Shaping a minibinder to a HicB antitoxin

How does a small protein grip a surface where acidic side chains, small polar groups and greasy patches lie side by side? Burying the greasy parts is favorable, but a polar group stripped of water needs a new partner. That is the problem posed by this site on a HicB family antitoxin, from a type II toxin-antitoxin system in Bacillota. Every complex here is a computer model, and every binding outcome is a prediction drawn from it.

Target sequence: MKKADRYFYPAVFTYESGQEIAVDFPDLKCATSGVNDDDAFLSARELLGCVLYGLEEDGEDIPAPTPLSQVKAQPNERAVLVDVYMPSIRQANINRSVNRTVTLPAWLNAAALEHGINFSQVLQDALKSQLHIG

Starting binder: SRRRYSLEELRARVIEALRSMSEEELESPAAVVRALSRVFSRLEGESPSYHKVGGLSAPIGMNLSPEGRAFLKEELAKRGYRLIKNFIQLVR

The binder's third helix lies across the target's strands, while its second strand pairs with the backbone of target Lys29 and Ala31. This design is the first reference. Each candidate is made from the current reference and replaces it only by ranking higher.

The first candidate, Phe87His, comes out far ahead in the prediction. In the binder's second strand, phenylalanine rested against target Thr32, Glu46, Leu47 and Cys50. Histidine keeps a flat ring beside Leu47 and adds hydrogen bonds to Thr32 and Glu46, which probably suits this partly polar spot. It leaves Cys50, which binder Ile84 and Lys85 now touch. His87 is carried forward.

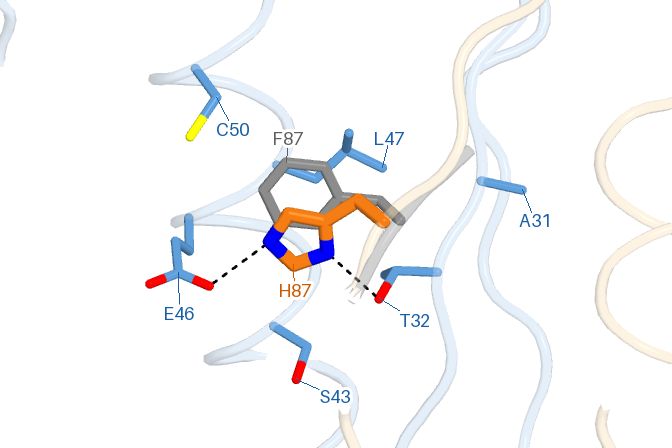
Phe87His near target Thr32, Glu46 and Leu47, with the old side chain gray, the new one orange and target residues blue. In every panel, a dashed line is a polar contact in that particular model; the description keeps to bonds found in a majority of the models.

With Ser57Asn and Ile88Trp, predicted binding is much weaker, and the model finds no reliable placement. Ser57, in the fourth helix, only grazed target Glu20, whereas Ile88 both touched target Ala31 and paired with its backbone. A bulky tryptophan might disrupt that pairing, but neither substitution is tested alone.

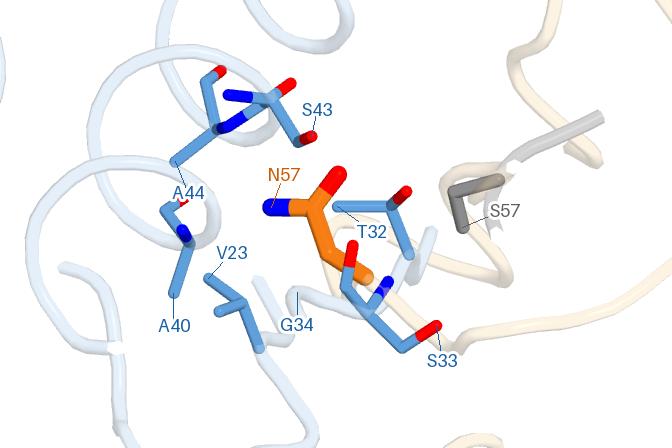
Ser57Asn laid onto the earlier pose, near target Thr32, Ser33 and Ser43.

Arg38Phe with Ala58Ile ranks far lower. Arg38, in the third helix, touched target Gln19, and Ala58 just reached target Glu20 and Ser33. Neither replacement holds a steady contact. Greasy side chains may be a poor match for this polar edge, though such small contact losses hardly explain the size of the drop.

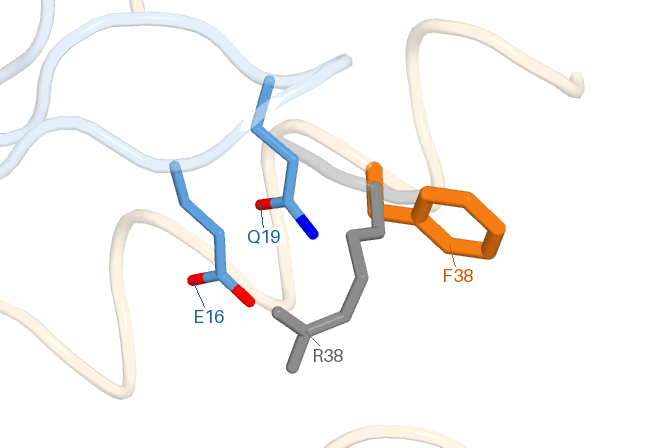
Arg38Phe with target Glu16 and Gln19.

The candidate combining Ser41Gln and Ile88Asn falls far behind in the prediction, leaving its position on the target uncertain. Ser41, in the third helix, merely brushed target Gly18. The likelier cause is the loss of isoleucine beside target Ala31, since asparagine is polar and less inclined to form a strand.

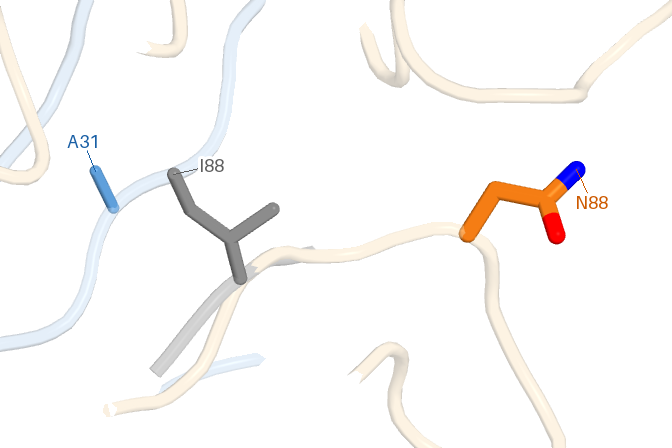
Ile88Asn laid onto the earlier pose beside target Ala31.

Ala30Lys and Val33Tyr, both in the third helix, are together predicted to bind more tightly. Alanine touched only target Asp24. Lysine also reaches target Ala22, hydrogen bonds to Thr14 and forms a salt bridge with Glu77. Tyrosine keeps valine's contacts with target Ala31 and Thr32, gives up Ala22 and hydrogen bonds to Ser33. The longer side chains seem to find polar partners the short ones could not, although the pose also shifts. Both join the reference.

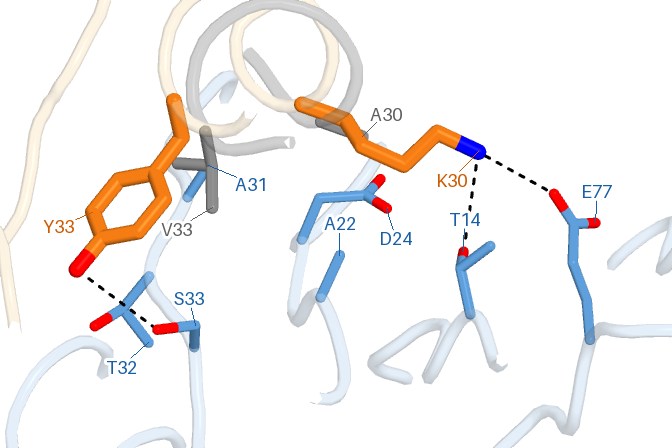
Val33Tyr and Ala30Lys with target Thr14, Ala22, Asp24, Ser33 and Glu77.

Arg34Lys leaves predicted binding about the same. On the same helix, lysine loses arginine's hydrogen bonds to the backbone of target Thr14 and Glu20 but retains the salt bridge with Glu16, suggesting that charge matters more here. Arginine stays.

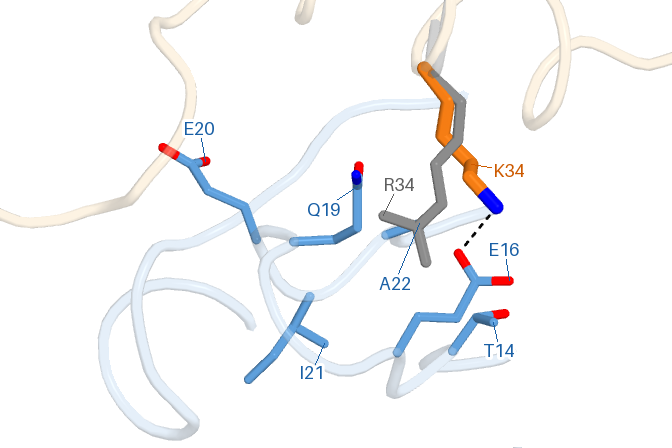
Arg34Lys with target Thr14, Glu16 and Glu20.

Pro29Val ranks lower. Valine keeps proline's contacts with target Lys29 and Cys30 and adds Ala31, while binder Lys30 loses touch with target Asp24. Proline's compact, rigid ring may seat this end of the third helix better.

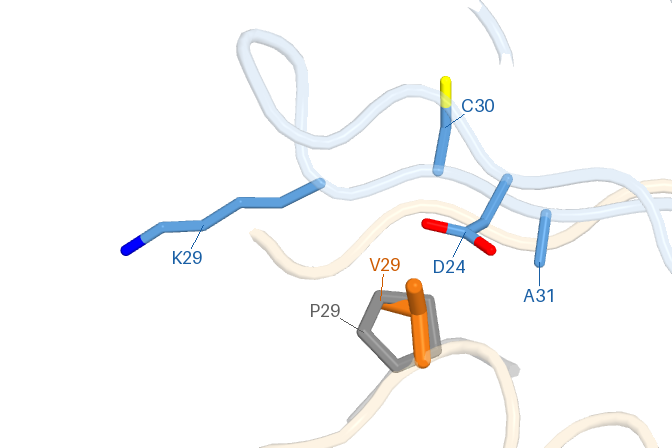
Pro29Val with target Asp24, Lys29, Cys30 and Ala31.

Predicted binding is weaker with Lys30Asn. Asparagine touches only target Asp24, giving up the hydrogen bond to Thr14, the contact with Ala22 and the salt bridge with Glu77. Because this substitution comes alone, it supports the value of lysine's reach and charge.

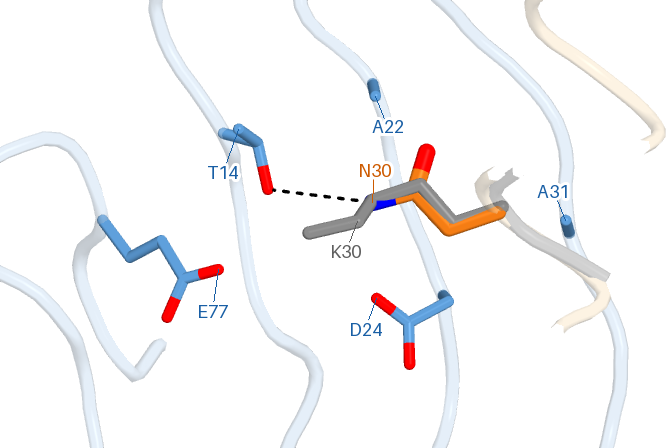
Lys30Asn with target Thr14, Ala22, Asp24 and Glu77.

Ile88Leu ranks about level with the reference. Leucine loses isoleucine's side-chain contact with target Ala31 but preserves the backbone pairing. A similarly sized hydrophobic residue appears sufficient, though isoleucine is retained.

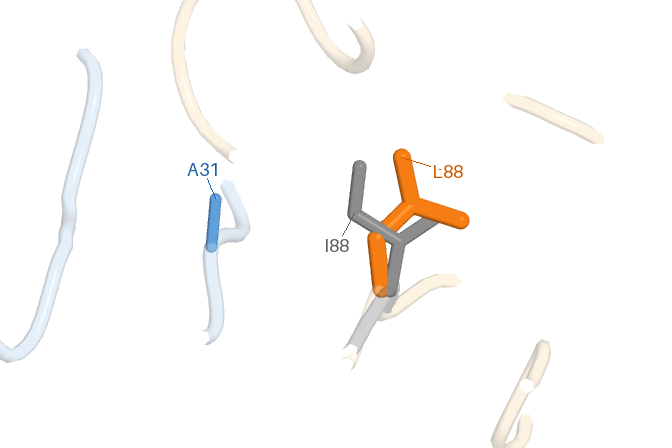
Ile88Leu beside target Ala31.

The candidate with Pro29Tyr and His87Leu is predicted to bind far more weakly, and no dependable complex emerges. Tyrosine adds bulk where proline met target Lys29 and Cys30, and leucine cannot make histidine's hydrogen bonds to target Thr32 and Glu46. Either could contribute.

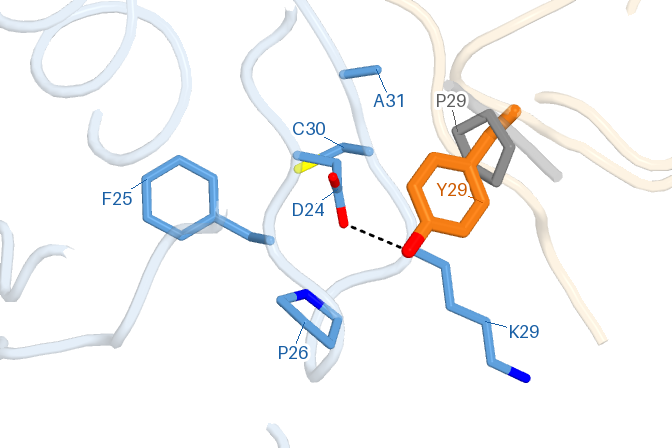
Pro29Tyr near target Asp24, Lys29 and Cys30.

Lys30Ser with Ile88Gln comes out far behind in the prediction, without a trustworthy pose. Serine lacks the length and charge that linked lysine to target Glu77, and glutamine puts a polar group beside target Ala31. Both fit earlier patterns, but their effects cannot be separated.

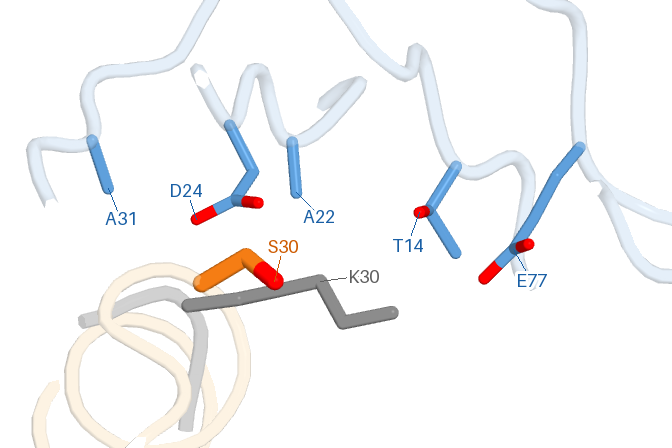
Lys30Ser near target Thr14, Asp24 and Glu77.

For Arg82Pro with Gln89Arg, predicted binding is much weaker and the binder's placement is unresolved. Arg82, in the first strand, only skimmed target Asp58, but proline removes a backbone hydrogen bond donor and could distort that strand. Arginine at 89 brings charge to where glutamine lay against the nonpolar target Cys30 and Val51. Either explanation is plausible.

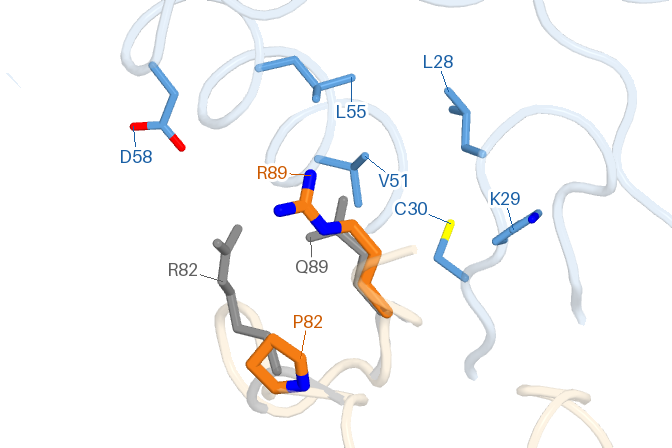
Gln89Arg and Arg82Pro with target Cys30, Val51 and Asp58.

Pro29Tyr on its own ranks far lower. Tyrosine keeps the contacts with target Lys29 and Cys30 and even hydrogen bonds to Asp24, but binder Lys30 loses its hold on target Thr14 and Ala22. As with valine, replacing proline appears to unsettle its neighbor. The earlier paired result therefore says little about His87Leu.

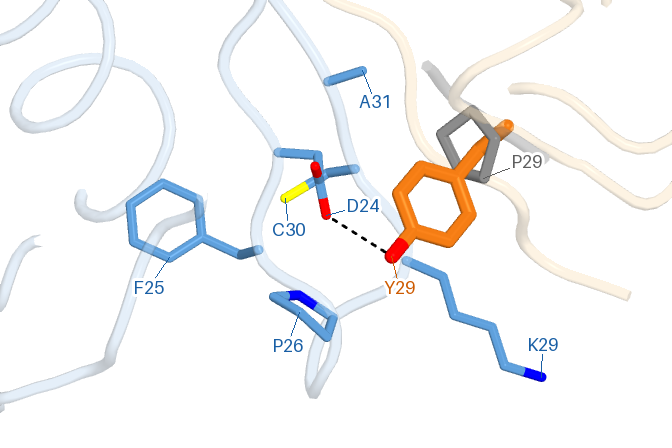
Pro29Tyr with target Asp24, Lys29, Cys30 and Ala31.

Ser37Asn with Pro59Lys comes out ahead in the prediction. Ser37, in the third helix, had no steady contact, while asparagine reaches target Glu20 and hydrogen bonds to it. Position 59, in the fourth helix, makes no lasting contact either way, but nearby Leu56 gains a backbone hydrogen bond to the same glutamate. Binder Tyr33 loses its hydrogen bond to target Ser33. Engaging Glu20 may explain the gain, and either substitution could help. The pair becomes part of the reference.

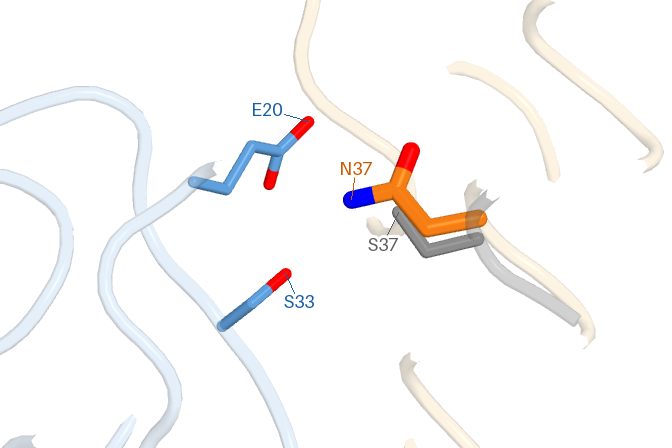
Ser37Asn with target Glu20 and Ser33.

Ile15Leu and Leu18Phe make little difference to predicted binding. Both sit in the first helix and have no steady target contact before or after. Some contacts rearrange elsewhere without a net benefit, and the pair is not kept.

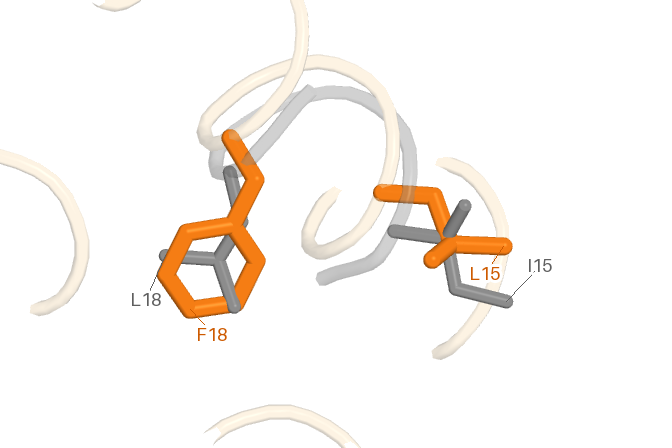
Ile15Leu and Leu18Phe, with no target residue close enough to draw.

The ranking is essentially unchanged by Ser6Glu and Glu44Met. These positions, in a loop and the third helix, do not engage the target in either form, which probably explains why changing their charges matters so little.

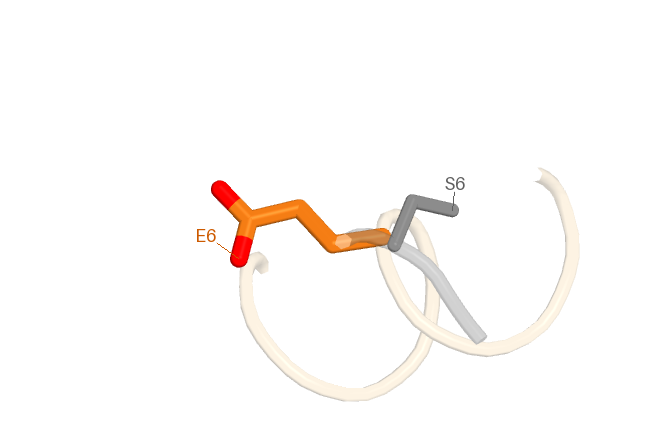
Ser6Glu, with no target residue near enough to show.

Lys85Met with His87Ile is predicted to bind more weakly. Lys85, in the loop before the second strand, formed a salt bridge with target Glu46, and His87 hydrogen bonded to Glu46 and Thr32. In a shifted pose, methionine touches target Cys50 and Tyr53, and isoleucine touches Leu47 and Val51. These greasy contacts apparently fail to make up for the lost polar ones.

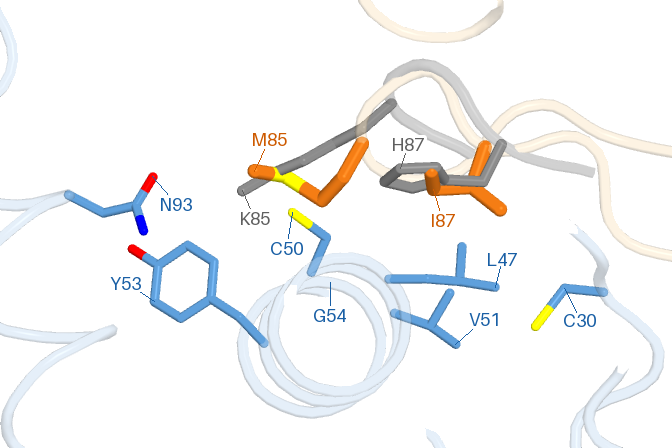
His87Ile and Lys85Met near target Leu47, Cys50, Val51 and Tyr53, with the old binder laid onto the new pose.

The best design overall carries Phe87His, Ala30Lys, Val33Tyr, Ser37Asn and Pro59Lys. It ranks far above the starting binder, and its interface is predicted with confidence.

Final binder: SRRRYSLEELRARVIEALRSMSEEELESPKAVYRALNRVFSRLEGESPSYHKVGGLSAKIGMNLSPEGRAFLKEELAKRGYRLIKNHIQLVR

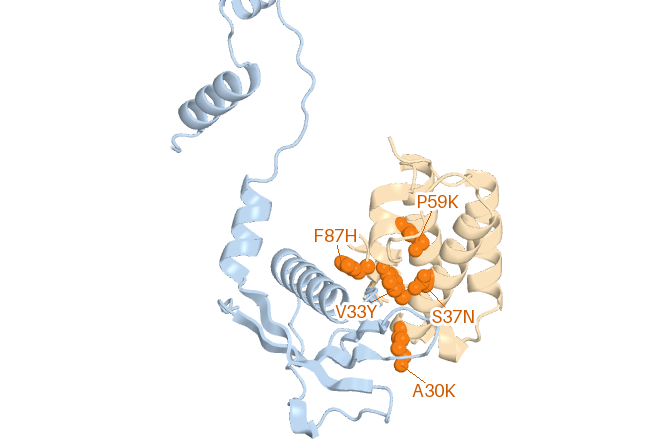
The final complex, with the target pale blue, the binder pale orange and side chains that differ from the start as orange spheres.

The predictions favor a binder that pairs its strand with the target and supplies partners for the surrounding acidic groups. Binder positions 88 and 90 hold the backbone of target Ala31 and Lys29, with isoleucine or leucine suiting 88. Histidine at 87 meets target Thr32 and Glu46, Lys85 adds a salt bridge to Glu46, and Ile84 and Gln89 cover target Cys50 and Val51.

Along the third helix, the models prefer proline at 29, lysine at 30 for target Glu77 and Thr14, and a positive charge at 34 for target Glu16. Tyr33 against target Thr32 and Ser33, and Asn37 against Glu20, also belong to the favored design, though neither is tested alone. The predictions argue against valine or tyrosine at 29, shortening Lys30, and trading the polar pair at 85 and 87 for hydrophobic residues. Very bulky or polar side chains at 88 also look risky, with the caution that each was tried alongside another substitution.